Changing a nanobody against the toxin RelG

The starting design is a nanobody modelled against the bacterial toxin RelG.

Target sequence: MPYELLIERHAEKDLKKLSSQLFSQIMAKIRALAMNPHPRGSRKISGSARDWRLRVGNYRILYEVDNRANTVTIMRVKHRKDVYRDL

Starting nanobody: QVQLVESGGGLVQAGGSLRLSCAASGSISSIFLLGWYRQAPGKERELVAAILIRIDSTYYADSVKGRFTISRDNAKNTVYLQMNSLKPEDTAVYYCAADLYGSIPRYWGQGTQVTVSS

Computed backbone of the complex, before any changes:
Amino acid sequence: MPYELLIERHAEKDLKKLSSQLFSQIMAKIRALAMNPHPRGSRKISGSARDWRLRVGNYRILYEVDNRANTVTIMRVKHRKDVYRDL
Amino acid sequence: QVQLVESGGGLVQAGGSLRLSCAASGSISSIFLLGWYRQAPGKERELVAAILIRIDSTYYADSVKGRFTISRDNAKNTVYLQMNSLKPEDTAVYYCAADLYGSIPRYWGQGTQVTVSS
């Protein structure tokens, strides 16, 4: 059964910053996460119980998988350079 | 559950304009993305334009940027695609699509034919 897809407001704001070409690519990947939250290129974030990342070119989709609630929640969509800035 | 009904397609000369409408009904409060896709004969369905509802952000395929405008009426459940400077390569069936929070699969309208003659 597919997961329910949720998108945090901060992730929606991240999407606003994307070019239209990147938006199309990233939205396709986001929709696919609801069918399979562990596709090729995904990795669990070290030290987190539920947090994952998916690499899409120079961007990372940060998301949470909750198997009890059957949800995938998109938390952030960040350029890889911005990941270091937040650390 | 969302129903999407397109209208406004037709035959137009190159350089002309058309305005497509998509009326949405049903559980519309859950829609986060409304968009227009098109499919030309022998080709795959491609994104033309989309609007991210909560933040009112718009996106366009490179091939239509500057010629097409997506908009919606804030008081209505209707999204529009204004198509200007039409070219024969814009000929396709145009589909309205909605992505909802929590819902899979994506909802599609029935499609409306746009034909641009030389």
């Amino acid at each position: 059964m597919p997961y329910e897809l949720l998108i945090e407001r901060h992730a929606e704001k991240d999407l606003k910053k994307l070019s239209s070409q990147l938006f199309s690519q990233i939205m396709a990947k986001i929709r696919a996460l609801a069918m399979n939250p562990h596709p090729r290129g995904s990795r669990k974030i070290s030290g987190s119980a539920r947090d994952w990342r998916l690499r899409v070119g120079n961007y990372r989709i940060l998301y949470e998988v909750d198997n009890r609630a059957n949800t995938v929640t998109i938390m952030r969509v960040k350029h890889r350079k911005d990941v270091y800035r937040d650390l | 559950q969302v129903q999407l009904v397109e209208s406004g397609g037709g035959l137009v000369q190159a350089g002309g304009s058309l305005r497509l409408s998509c009326a949405a009904s049903g559980s519309i409060s859950s829609i986060f993305l409304l968009g227009w896709y098109r499919q030309a004969p022998g080709k795959e369905r491609e994104l033309v334009a989309a609007i991210l509802i909560r933040i009112d952000s718009t996106y366009y395929a490179d091939s239509v940027k500057g010629r097409f405008t997506i908009s919606r009426d804030n008081a209505k459940n209707t999204v529009y695609l204004q198509m200007n400077s039409l070219k024969p390569e814009d000929t396709a069936v145009y589909y309205c699509a909605a992505d909802l929070y929590g819902s899979i699969p994506r909802y599609w309208g029935q499609g409306t034919q746009v034909t641009v003659s030389s």

Residues are numbered sequentially along each chain, not by an antibody scheme. No binding was measured; every structure and effect described here comes from a structure prediction model.

The nanobody sits on a helical face of the target and the neighbouring strand. In the middle, its F32, L33 and L52 meet the target's hydrophobic I7, L15, F23 and M27. Its CDR2 loop lies along target E12 and K16, while CDR3 reaches from the strand at target L5 to the helix bearing R31. Each mutant is compared with the parent, meaning the best design so far, and every change is in the nanobody.

1. In CDR3, Y101 forms a hydrogen bond with target E12. What does Y101R do beside this acidic residue? It is predicted to weaken binding greatly, and the model cannot place the mutant reliably. Arginine could in principle pair with glutamate, but the flat tyrosine ring may supply a fit that a flexible, charged chain does not in this design.

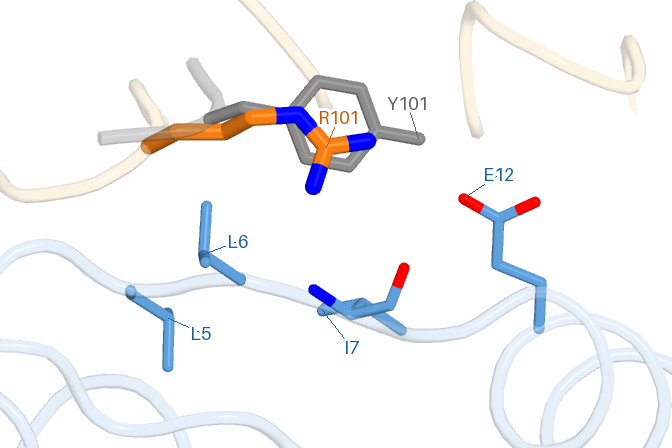
Y101R near target L5, L6, I7 and E12, with the old side chain gray, the new one orange and the target's residues blue. The close-ups each come from a single predicted structure, whose polar contacts are dashed; the discussion ignores those that don't recur across predictions.

2. S57 in CDR2 rests against target K16. Does S57T, which adds a methyl group, matter? Predicted binding is essentially unchanged, so the parent stays. Threonine touches the same lysine, and the extra carbon apparently finds nothing new to do.

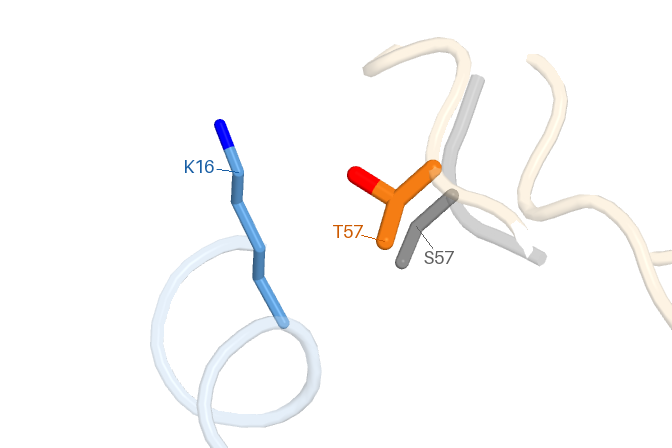
S57T beside target K16.

3. What happens when S57T and Y101R come together, replacing the serine at target K16 and the tyrosine bonded to target E12? The pair is strongly disfavored by the calculation, and its position on the target is uncertain. Given the two single mutants, the arginine is the probable cause, and threonine does not compensate.

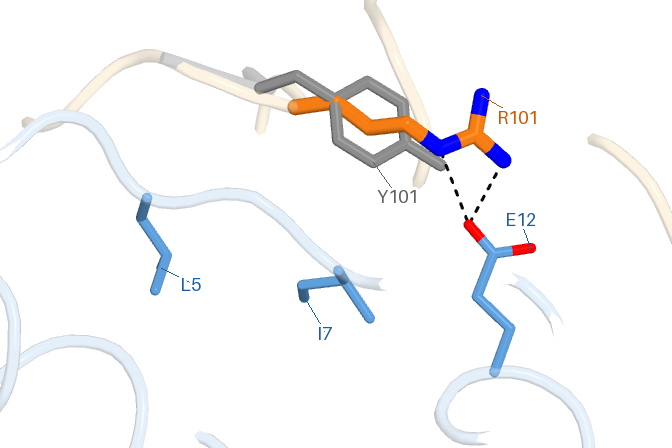
Y101R near target L5, I7 and E12.

4. F32 in CDR1 lies against target I7 and M27. Can the smaller hydrophobic side chain of F32V do the same job? This mutant is less likely to bind, by the model, and has no dependable pose. Valine is probably too short to cover the surface that the ring spans.

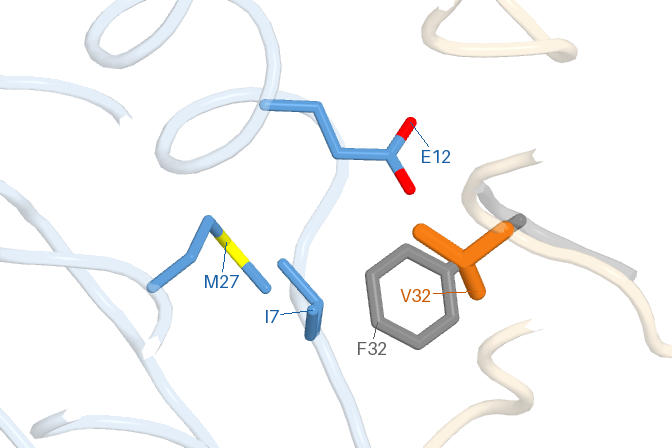
F32V laid onto the parent's pose, with target I7, E12 and M27.

5. S57 touches target K16, while Y59, also in CDR2, hydrogen-bonds to the backbone of target L15 and K16 and leans on K16, S20 and F23. How do S57E and Y59L fare together? They are predicted to impair binding, and no trustworthy arrangement emerges. Glutamate might attract the lysine, but leucine has no hydroxyl to bond with the backbone. That loss is a plausible cause, though the two changes cannot be separated.

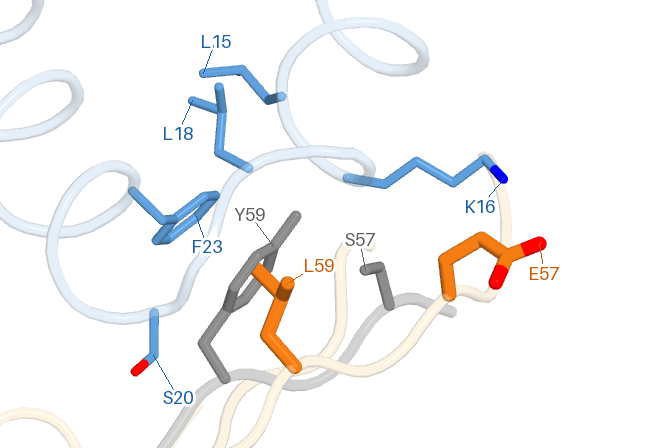
Y59L and S57E near target L15, K16, L18, S20 and F23.

6. I28 in CDR1 has no consistent contact with the target. Does trimming it by one carbon, with I28V, have an effect? The calculation shows no real preference, and the parent is kept. Valine also stays clear of the target, which probably explains the indifference.

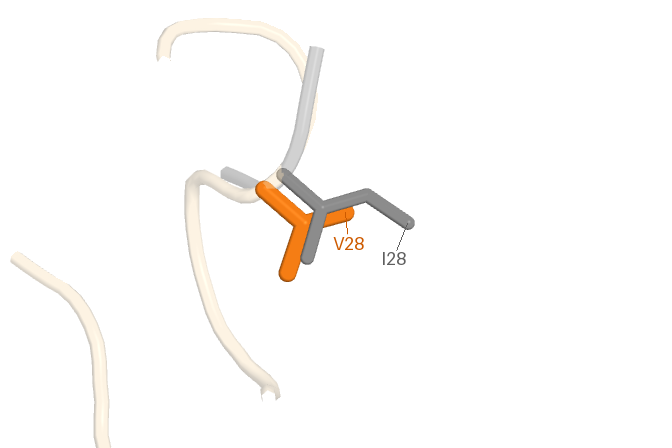
I28V, with no target residue close enough to be drawn.

7. I55 in CDR2 contacts target E12 and K16, and R106 in CDR3 lies against target R31, one positive charge beside another. What follows from I55Y with R106Q? Predicted binding is stronger, and this mutant becomes the parent. Y55 keeps both contacts and adds target K13, while Q106 still touches R31 without the like charge. Elsewhere, the nanobody's L33 gains contact with target M27, L52 with K16 and Y101 with E12. Broader coverage by the ring and relief of repulsion are both reasonable explanations, and neither change can be credited alone.

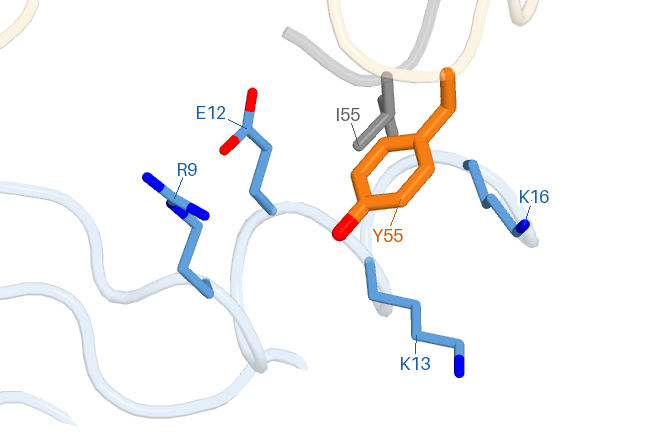
I55Y among target R9, E12, K13 and K16.

8. In this parent, Y101 touches target I7 and E12 and still hydrogen-bonds to E12. How does Y101R behave here? Predicted binding stays about level, and the tyrosine is retained. R101 lies against target L5 instead, and framework residue L47 gains target F23. The nanobody's R54 loses its close fit against E12, S57 leaves K16, and G102 loses its backbone hydrogen bond to L5. These contacts do not explain why the change costs so much less than before, but its predicted effect evidently depends on the rest of the design.

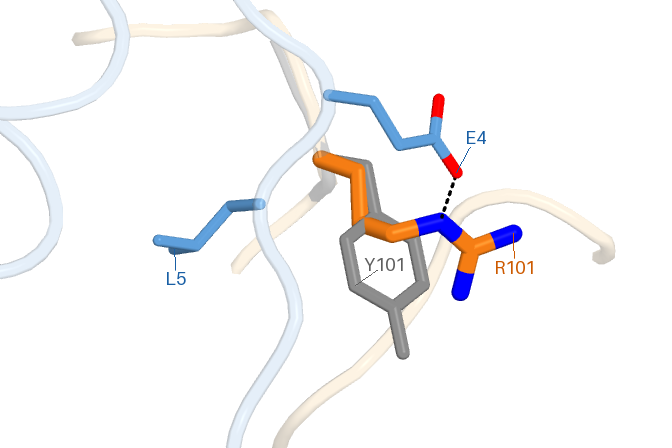
Y101R near target E4 and L5, with the parent laid onto the mutant's pose.

9. F32 still sits on target I7 and M27. What if F32Y keeps the ring and adds a hydroxyl? Predicted binding is far weaker, and the model no longer settles on a pose. The hydroxyl may crowd the site or be buried without a partner. Taken with the valine mutant, this suggests a need for both size and a nonpolar surface.

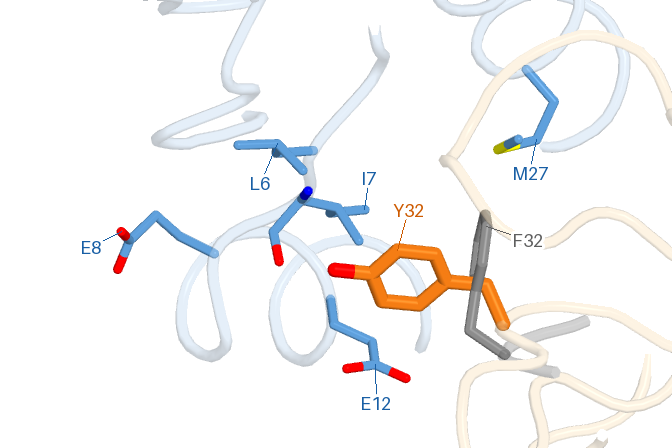
F32Y laid onto the parent's pose, with target L6, I7, E8, E12 and M27.

10. D99 in CDR3 forms a salt bridge with target R31. What does reversing its charge with D99K do? The mutant is much less likely to bind, by the model, and its placement is unreliable. Lysine presumably turns an attraction into a repulsion.

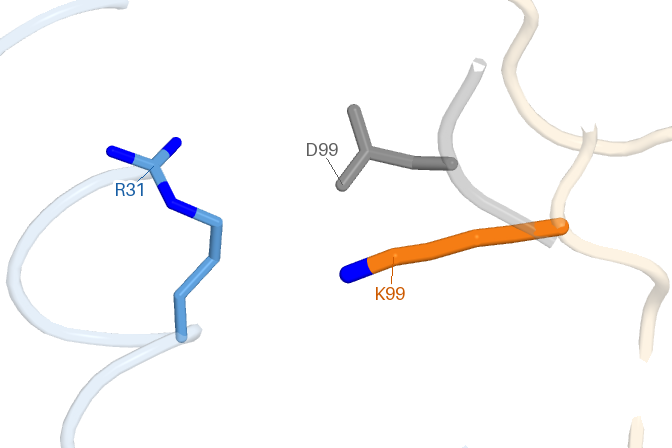
D99K beside target R31.

11. L33 in CDR1 touches target F23 and M27, and G102 in CDR3 makes a backbone-to-backbone hydrogen bond with target L5. What is the effect of L33S with G102W? The calculation heavily disfavors them and yields no clear complex. Serine gives up hydrophobic surface, and tryptophan adds great bulk where the backbones approach closely. Either or both could be responsible.

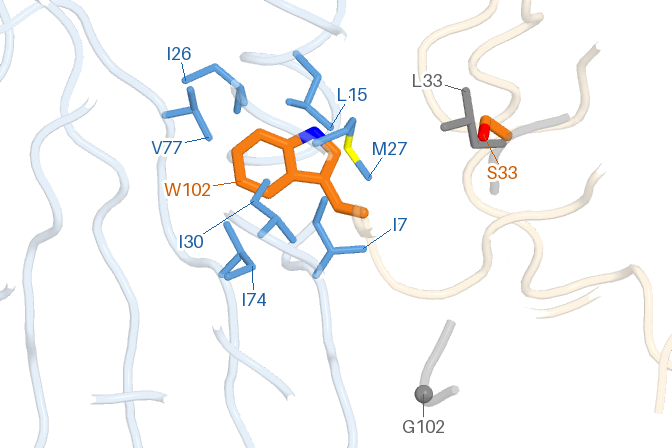
G102W and L33S laid onto the parent's pose, with target I7, L15, I26, M27, I30, I74 and V77.

12. L52 in CDR2 contacts target L15 and K16, with E12 nearby. How does L52K suit these mixed surroundings? It is predicted to impair binding severely, leaving the pose in doubt. A charge is probably costly to bury against L15, and it may also be repelled by K16.

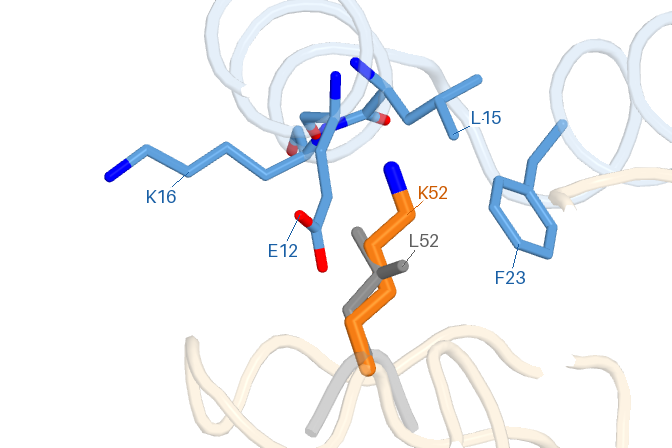
L52K laid onto the parent's pose, with target E12, L15, K16 and F23.

13. R54 in CDR2 touches both target R9, a like charge, and target E12, with which it forms a salt bridge. Which way does R54E tip the balance? Predicted binding becomes much weaker, with no convincing placement. Any attraction to R9 seems to be outweighed by losing the bridge and setting one glutamate beside another.

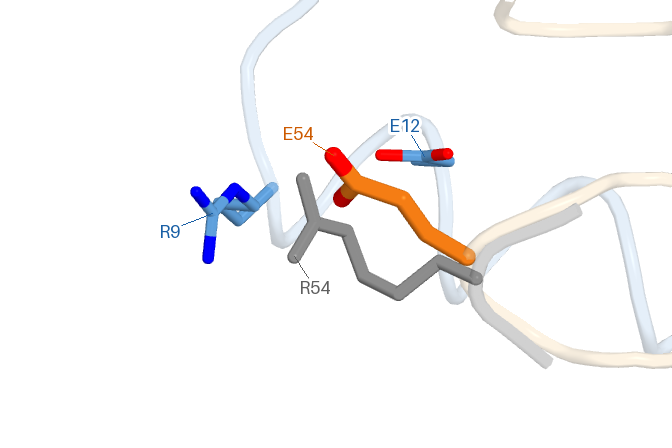
R54E laid onto the parent's pose, with target R9 and E12.

14. L52 meets target L15 and K16, while Y59 bonds to their backbone and touches target S20 and F23. What do the shorter side chains of L52V and Y59D bring? Together they are predicted to weaken binding sharply, and the model is unsure where the nanobody goes. Valine offers less hydrophobic reach, and aspartate lacks both the ring and its hydrogen-bond donor. How the cost divides is unknown.

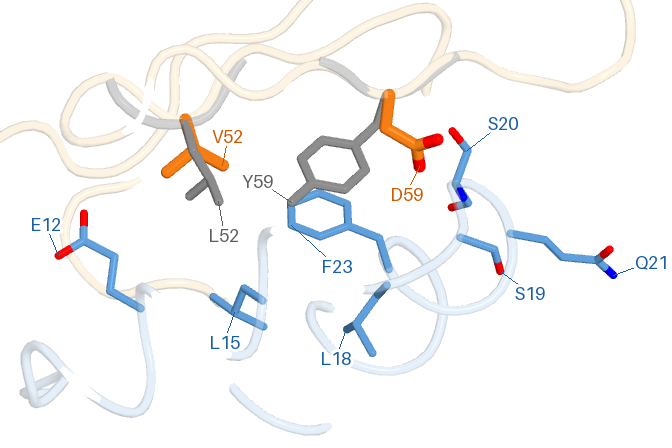
Y59D and L52V laid onto the parent's pose, with target E12, L15, L18, S19, S20, Q21 and F23.

15. F32 covers target I7 and M27, and I104 in CDR3 touches target L5 and A34. How does the design respond to F32L with I104S? It is far less likely to bind, by the model, and no firm pose is found. Both changes remove nonpolar surface, which may loosen the fit, but neither is tested alone.

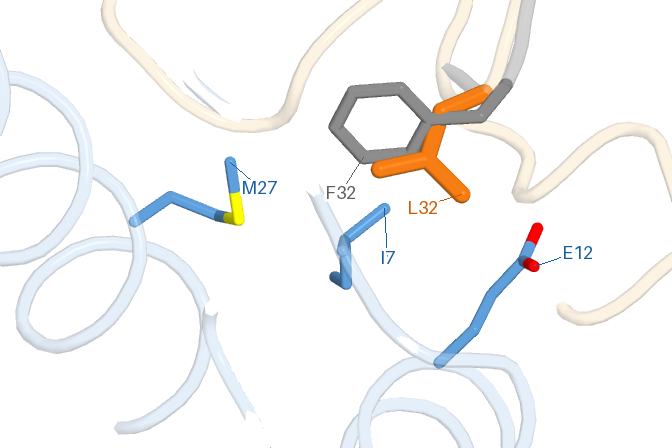
F32L laid onto the parent's pose, with target I7, E12 and M27.

16. L52 still lies against target L15 and K16. What happens when L52F puts an aromatic ring there? It is predicted to strengthen binding greatly, and the mutant becomes the parent. The nanobody shifts on the target, and F52 touches I7, E12, L15, F23 and M27. The nanobody's F32 gains target L5 and R31, and L47 gains F23. Its R54 leaves E12, giving up that salt bridge, and is no longer close to the positive R9. The ring probably fills a hydrophobic hollow that leucine only partly occupies, a reading consistent with the poor predictions for the mutants carrying lysine or valine here.

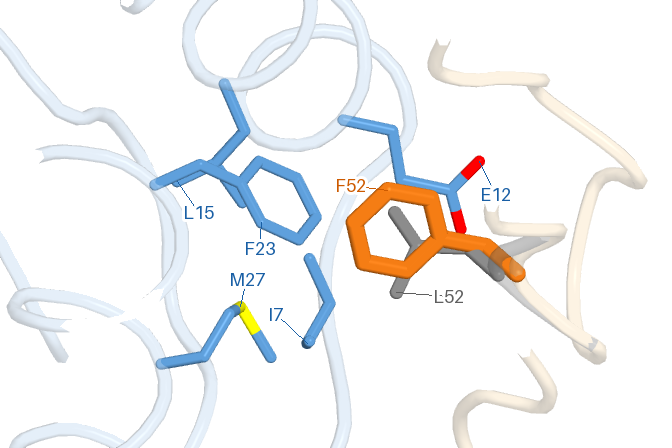
L52F among target I7, E12, L15, F23 and M27, with the parent laid onto the mutant's pose.

17. In the shifted pose, Y101 rests on target E4 and L5. What does Y101R do with this different glutamate beside it? The change is disfavored by the calculation, so the tyrosine stays. R101 keeps both contacts and adds a salt bridge to E4 and a backbone hydrogen bond to L5. However, the nanobody's I104 loses its backbone hydrogen bond to target R31 and its contact with A32. The local gain may come at the expense of the rest of CDR3, so a new salt bridge should be judged with the whole loop in view.

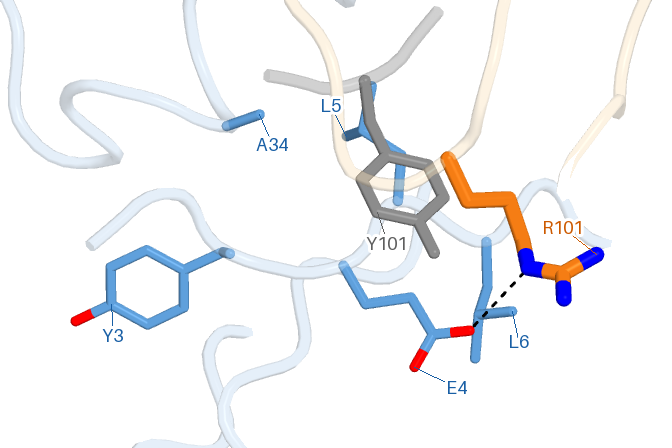
Y101R near target Y3, E4, L5, L6 and A34.

The best design overall is the mutant from paragraph 16, which carries L52F, I55Y and R106Q. Its predicted binding is far stronger than that of the starting nanobody, and the model is confident about its interface.

Final nanobody: QVQLVESGGGLVQAGGSLRLSCAASGSISSIFLLGWYRQAPGKERELVAAIFIRYDSTYYADSVKGRFTISRDNAKNTVYLQMNSLKPEDTAVYYCAADLYGSIPQYWGQGTQVTVSS

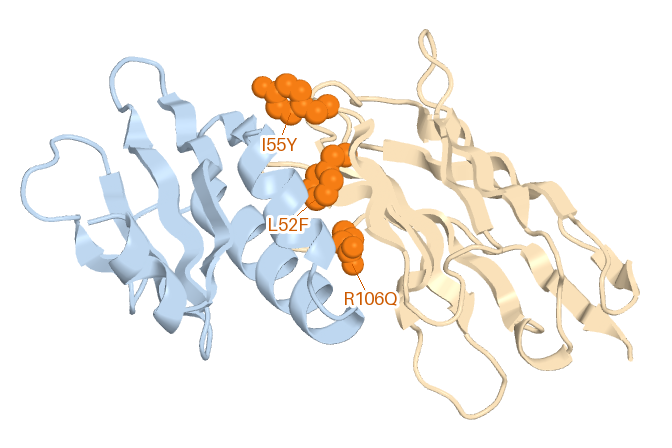
The whole final complex, with the target pale blue, the nanobody pale orange and the side chains that differ from the start as orange spheres.

What does RelG want from a binder? Above all, the predictions favor large, nonpolar side chains over its patch of I7, L15, F23 and M27. Phenylalanines at nanobody positions 32 and 52 fill this role, supported by L33 and L47. The calculation argues against valine or tyrosine at 32, and against lysine at 52.

Around that centre, the predictions favor an acidic residue at nanobody position 99 to pair with target R31, and the best design has neutral Q106 beside the same arginine. At 54 they prefer arginine to glutamate, and in the final pose it pairs with target E8 and bonds to the backbone of I7. Tyrosines line the rim: Y55 covers target E8, R9 and E12, Y59 bonds to the backbone of L18, S19 and S20, and Y101 lies on E4 and L5. The nanobody's I104 holds the helix at target R31, A32 and M35. Support for positions 33, 55, 59, 104 and 106 comes from contacts and paired changes, so it is less certain, while positions 28 and 57 tolerate small changes in the starting design.

The model advises against shrinking the hydrophobic centre, putting polar groups into it, or reversing the charges that form salt bridges. It also gives no reason to trade Y101 for arginine, even when a target glutamate is within reach.